# Substitutions in a minibinder against a DUF2750 domain-containing protein

Target, a DUF2750 domain-containing protein from Enterobacterales: MNKVAVIQKVFGESMGATLVGYSTAEIFFDQWEPWNDLPIRLVFDNGQIIAVAWSKFDDLWLSNDLSLPFDIYDSQVRWVENAIDDINQLLGGVILSVSLGQDYLEVEEQKILLDTRLIIETDRGVMDIFDALDENGYAYLPTRPQNLTQCVP

Starting minibinder: MTEKKFKKYMKRIVHLAKKRLREKGEPSYSKIPDAVKEVAEEKKDNPKLKEVVKEFFKGKYGDLEEFFN

In silico complex, binder last:
Amino acid sequence: MNKVAVIQKVFGESMGATLVGYSTAEIFFDQWEPWNDLPIRLVFDNGQIIAVAWSKFDDLWLSNDLSLPFDIYDSQVRWVENAIDDINQLLGGVILSVSLGQDYLEVEEQKILLDTRLIIETDRGVMDIFDALDENGYAYLPTRPQNLTQCVP
Amino acid sequence: MTEKKFKKYMKRIVHLAKKRLREKGEPSYSKIPDAVKEVAEEKKDNPKLKEVVKEFFKGKYGDLEEFFN
């Protein structure tokens, strides 16, 4: 199933819902550290939880449950609520659209343009969940970027 | 050491390497192998990581791609 179809399936019932919170993972190794190759878990007021993880290159992993995209073996994990200050102004936002955005990915000194951004537009701004070397990067954008592939609606 | 244990700790070293590159503002896949070597050298005396680092420098793991998620 391609990324557009998976986004439509997973986010379709959350259109018009309010983002009320999210959690991200920390793993214990001598101290608790953020580990953004594990998903962000978005929580909506309609009771939906949507988990998002970027992985190798442009692979997007989406889930409606608390599963994980890979084996963490016996690692200790904790889930921290609302820990990313940059995107916290989006809490309480109503979801207006979900789109794919492109960025360049450098491999072997070549830049390749790939769909590596998940762009969630709300009435309070935009959440950009992007691939940062096979881990999630997070950014707030005040306005919707151009040149997106709109997936929902 | 077992392959499972090696993969667990090697994923940790790769994670630290990627974090280093992102914090420097250099998020490039082509730089990951050198960053992994830097982290491994720094961790070679860490009680939890020294065996993994030793196996890494022997070349037992093959290539690094299987550890990028």

Nothing was measured at the bench; all structures and effects on binding were computed.

1. Arg22Lys was predicted to improve binding over the starting design. In the binder's first helix, Arg22 had rested against target Ala132 and formed a salt bridge with Glu135. Lysine kept both, added contact with target Leu133 and hydrogen-bonded to the Ala132 backbone. The shorter cation may have fitted this spot better, although binder Lys8 lost contact with target Tyr73 and binder Lys18 lost its salt bridge to Asp134. This candidate became the parent, the design on which further substitutions were made.

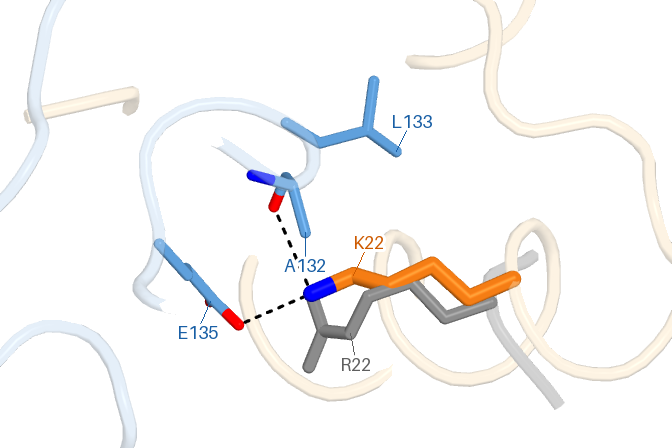
Arg22Lys beside target Ala132, Leu133 and Glu135, with the old side chain gray, the new one orange and target residues blue. Here and below, any dashes link polar atoms that lie close in one sampled model; the text goes by what most predictions agree on, which may be fewer bonds.

2. For predicted binding, Lys7Arg was inconsequential. Either side chain lay against target Tyr73 from the first helix, so one long cation apparently served as well as the other. The parent kept Lys7.

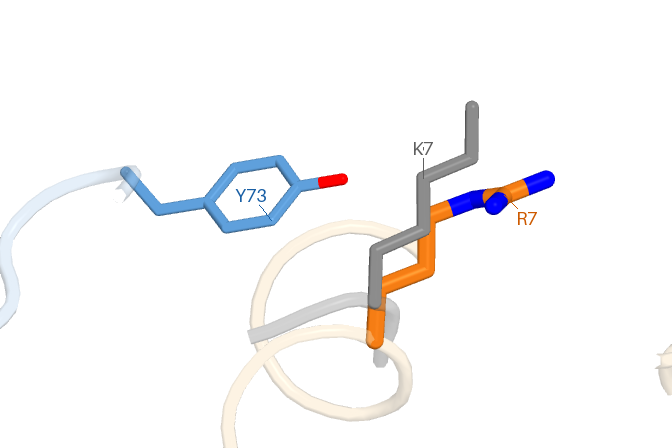
Lys7Arg beside target Tyr73.

3. For Ser30Asn, the computed binding call was essentially unchanged from the parent. In the second helix, serine had only grazed target Glu108, whereas asparagine hydrogen-bonded to its backbone and leaned on Val107. Binder Ile32 also gained contact with target Leu133. The extra contacts brought no clear benefit, and Ser30 stayed.

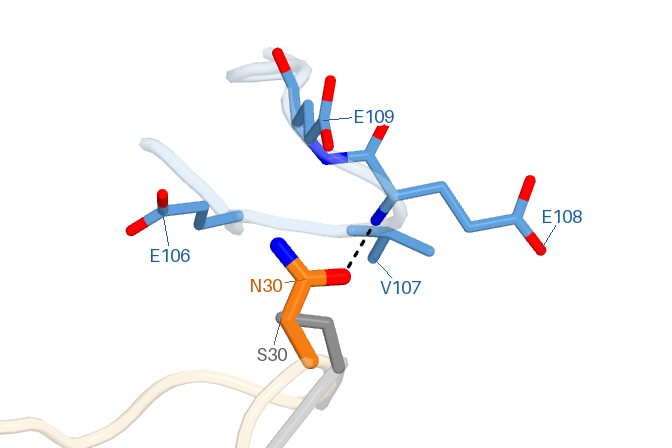
Ser30Asn with target Glu106, Val107, Glu108 and Glu109.

4. With Phe68His installed, the candidate was expected to be an equivalent binder. Phe68, in the binder's C-terminal loop, had scarcely reached target Asp134, and histidine made a hydrogen bond to it. Binder Leu49 also met target Phe29, and binder Asn69 met Ser55. The new bond may only have replaced one to water. The parent was retained.

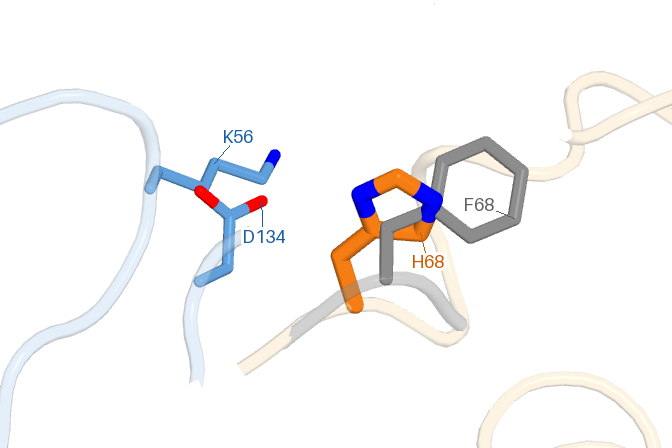
Phe68His near target Lys56 and Asp134.

5. The binder bearing Arg12His was predicted to engage the target more tightly than the parent did. Arg12, in the first helix, had touched target Phe29 and formed a salt bridge with Glu33. Histidine gave up that bridge but contacted both Phe29 and Trp35, while binder Ile32 gained contact with target Leu133. A compact ring plausibly suited these aromatic neighbours better than a long, charged chain. His12 was carried forward.

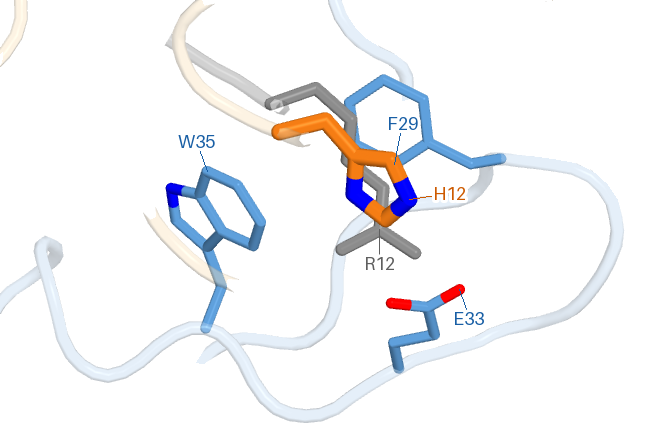
Arg12His with target Phe29, Glu33 and Trp35.

6. According to the prediction, Phe68Ser made the binder better at holding the target. Phenylalanine had only brushed target Asp134, and serine did no more with Asp134 and Lys56. Nearby, however, binder Glu65 settled against target Lys56 and gained a backbone hydrogen bond with it, while binder Ser28 and Tyr29 lost contacts with target Glu106. A small side chain may have let the tail settle in a way that neither ring allowed. Ser68 joined the parent.

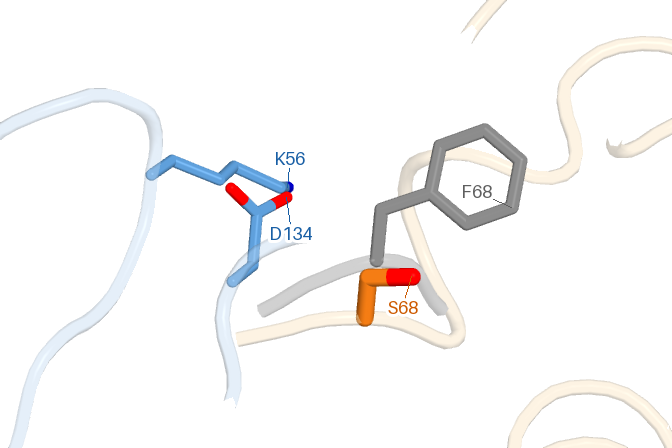
Phe68Ser near target Lys56 and Asp134.

7. Lys8Arg was predicted to leave binding about where it was. In the first helix, lysine had a salt bridge to target Asp74 and touched Ser75. Arginine kept Ser75 but traded the bridge for contact with Tyr73 and a hydrogen bond to its backbone. Binder Lys4 took over Asp74, while binder His12 and Glu65 lost their packing against target Trp35 and Lys56, respectively. Gains and losses seemed to cancel, and Lys8 stayed.

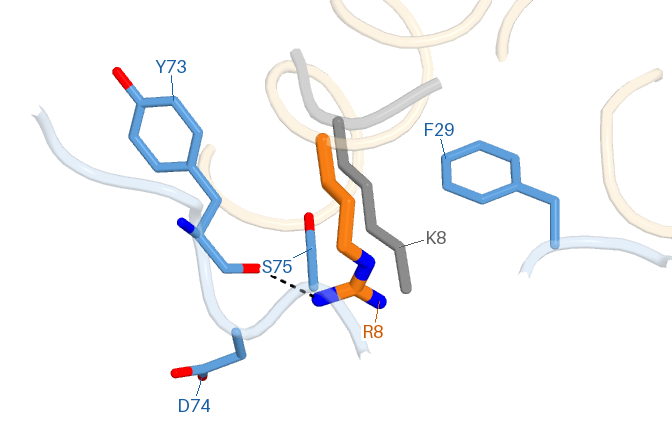
Lys8Arg with target Phe29, Tyr73, Asp74 and Ser75.

8. For modelled binding, Asn46Phe was severely harmful. Asn46, in a binder loop, had hydrogen-bonded to target Asp30, whereas phenylalanine found no lasting partner. Binder Lys48 also lost its salt bridge to Asp30, and binder Glu65 and Asn69 lost backbone hydrogen bonds with target Lys56. A bulky nonpolar ring seemed to unsettle the interface well beyond its own site, despite a new contact between binder Lys11 and target Trp35. The substitution was dropped.

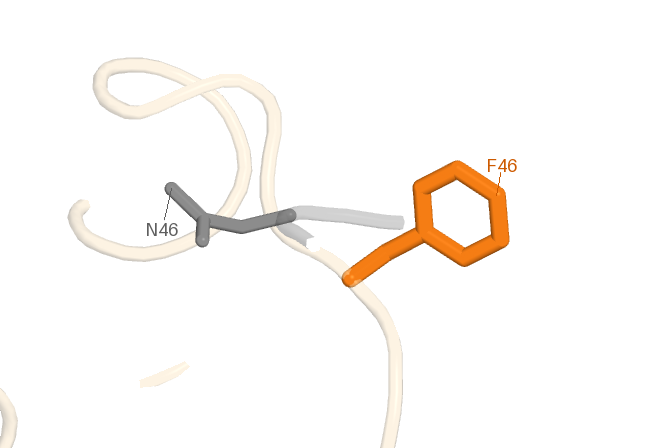
Asn46Phe, with the old binder laid onto the new pose and no target residue close enough to draw.

9. For Leu49Met, the predicted binding call was level with the parent. Leucine in the third helix had rested on target Phe29, while the more flexible methionine made no persistent contact, suggesting that leucine's contact contributed little. The parent was kept.

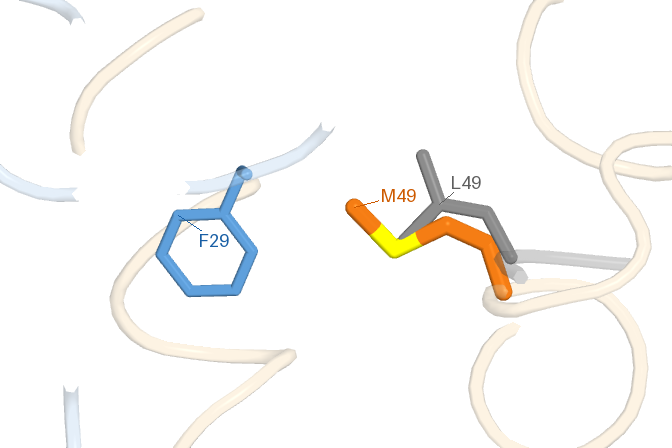
Leu49Met near target Phe29.

10. With Asn46Lys installed, the candidate was predicted to be an inferior binder. Lysine replaced the hydrogen bond to target Asp30 with close contact and a salt bridge, but binder Lys48 lost its own bridge to that residue, and binder Asn69 lost a hydrogen bond to target Asp37. New contacts from binder Lys4 and Lys11 did not compensate. The added cation probably competed with Lys48 for a carboxylate that neutral asparagine could share. Asn46 remained.

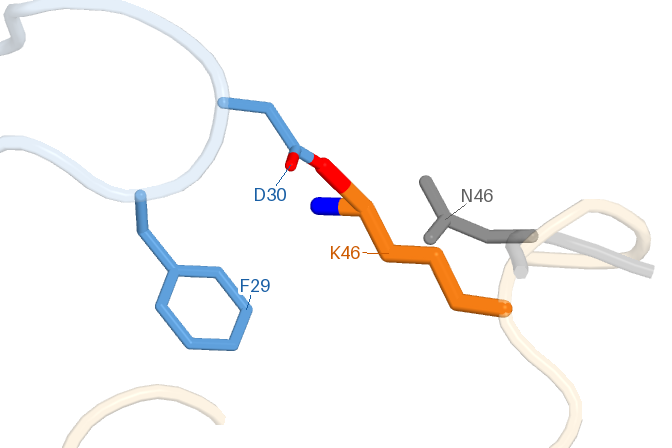
Asn46Lys with target Phe29 and Asp30.

11. The binder bearing Leu49Tyr was modelled as engaging the target more tightly than the parent. Leucine had lain against target Phe29, yet tyrosine only skimmed Phe29 and Asp30, so its own contacts did not explain the gain. The effect may have been indirect, since binder Lys8 now reached target Phe29 and binder His12 reached Glu33. Tyr49 was carried forward.

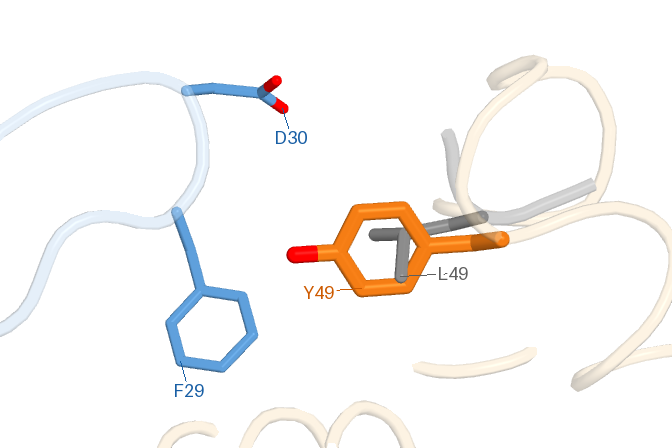
Leu49Tyr with target Phe29 and Asp30.

12. Tried again on the new parent, Lys8Arg made the binder no better or worse at holding the target, according to the prediction. Both side chains contacted target Phe29, Tyr73 and Ser75. Arginine again swapped the Asp74 salt bridge for a hydrogen bond to the Tyr73 backbone, and binder Lys4 again picked up Asp74. Lys8 was retained.

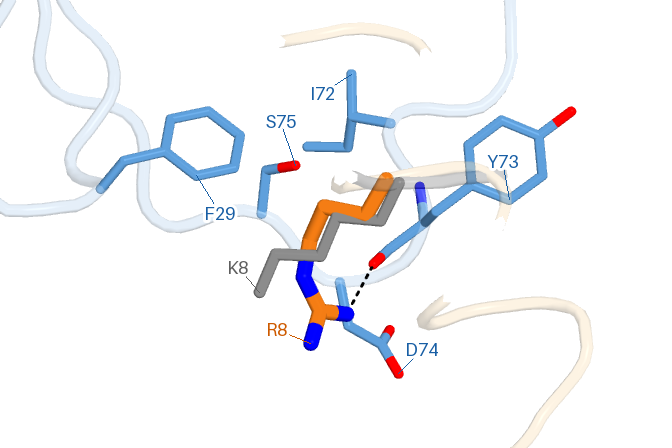
Lys8Arg with target Phe29, Ile72, Tyr73, Asp74 and Ser75.

13. Val36Ala was expected to leave binding essentially untouched. Neither residue made a lasting target contact from this second-helix position, which probably explained the tolerance. Val36 stayed.

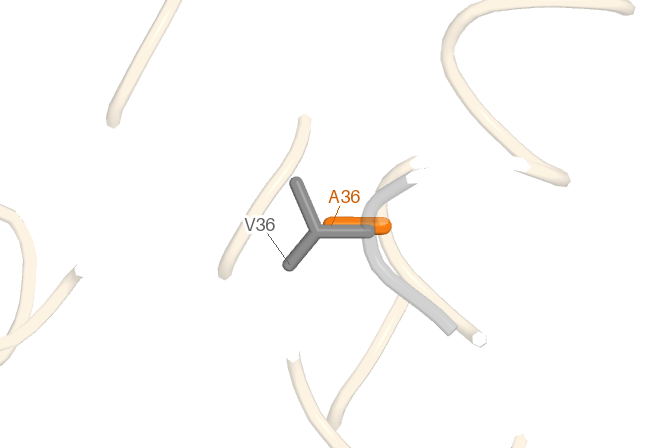
Val36Ala, with no target residue close enough to draw.

14. For computed binding, Ser30Val mattered little. Serine had grazed target Glu108, and valine merely skirted the stretch from Glu106 to Glu109. That mostly acidic surface presumably offered a small hydrophobic group little burial. The parent kept serine.

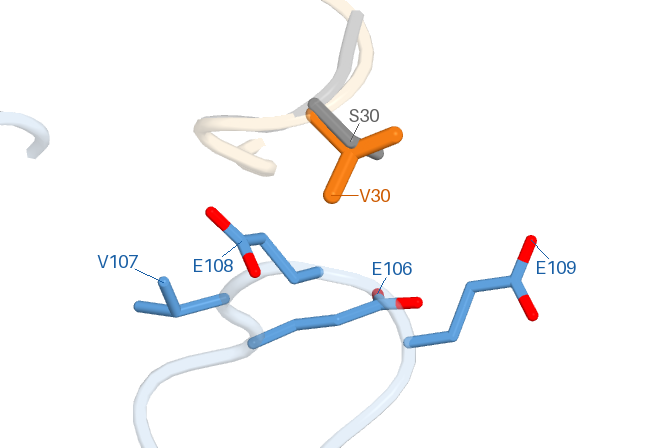
Ser30Val with target Glu106, Val107, Glu108 and Glu109.

15. For Ser28His, the modelled binding call was about the same as the parent's. In the loop before the second helix, serine had hardly reached target Glu106 and Leu133. Histidine lay against Glu106 and hydrogen-bonded to it, perhaps just repaying the cost of shedding water. It was not adopted.

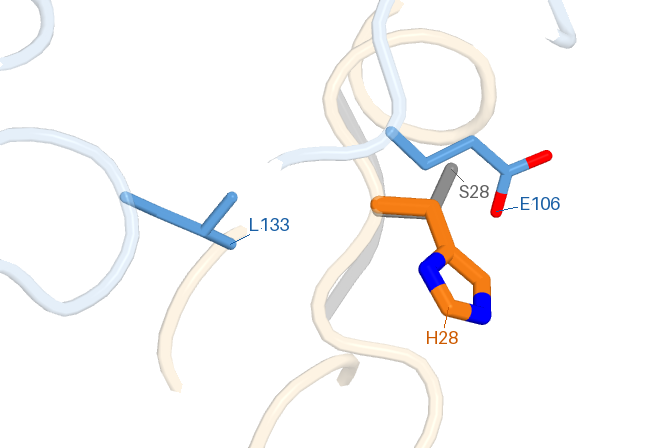
Ser28His beside target Glu106 and Leu133.

16. According to the prediction, Ser28Arg neither strengthened nor weakened the binder's hold. Like serine, arginine only brushed target Glu106 and Leu133, forming no salt bridge despite its charge. Binder Asn46 lost its hydrogen bond to target Asp30 without evident cost. The parent stood.

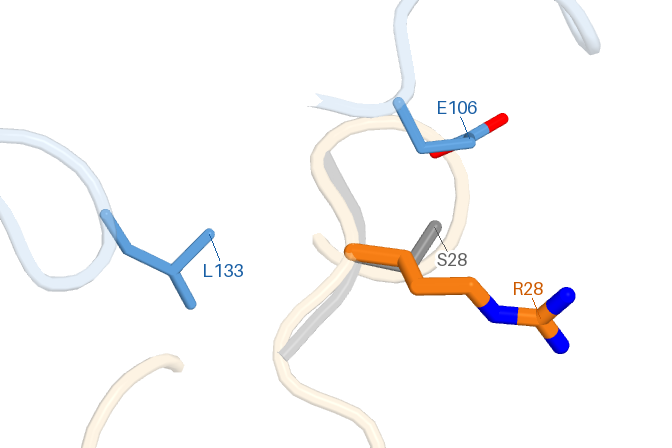
Ser28Arg beside target Glu106 and Leu133.

The best design combined Arg12His, Arg22Lys, Leu49Tyr and Phe68Ser. It was predicted to bind far better than the starting design, with a confidently modelled interface.

Final sequence: MTEKKFKKYMKHIVHLAKKRLKEKGEPSYSKIPDAVKEVAEEKKDNPKYKEVVKEFFKGKYGDLEEFSN

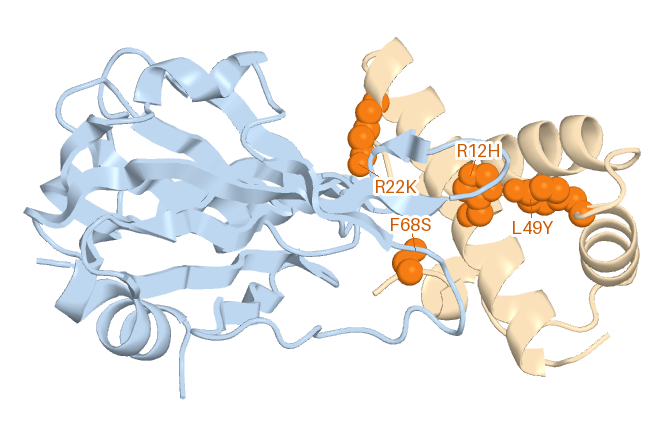
The final complex, with the target pale blue, the binder pale orange and the side chains that differ from the start as orange spheres.

The predictions favored a first helix that laid lysines and rings across the target's aromatic residues. Binder Lys4, Lys7, Lys8 and Lys11 met target Tyr73, binder Tyr9 and His12 met Phe29, and binder His12 and His15 met Trp35. Histidine at 12 and lysine at 22, the latter paired with target Glu135, were each preferred to arginine. Target Leu133 was surrounded by binder Leu21, Pro27, Tyr29 and Ile32, along with Lys18 and Lys22, and Tyr29 also hydrogen-bonded to target Asp134. Many of these positions were never varied, so their importance was inferred from contacts alone.

Elsewhere on the binder, the predictions favored tyrosine at 49, a small serine at 68 with the tail against target Lys56, and a neutral, polar asparagine at 46 that left Lys48 paired with target Asp30. The substitutions to avoid were a bulky aromatic or a competing cation at 46: both broke that salt bridge, whereas losing only the Asn46 hydrogen bond was tolerated. Binder positions 7, 8, 28, 30 and 36 accepted the substitutions tried without predicted benefit, even when a new hydrogen bond appeared.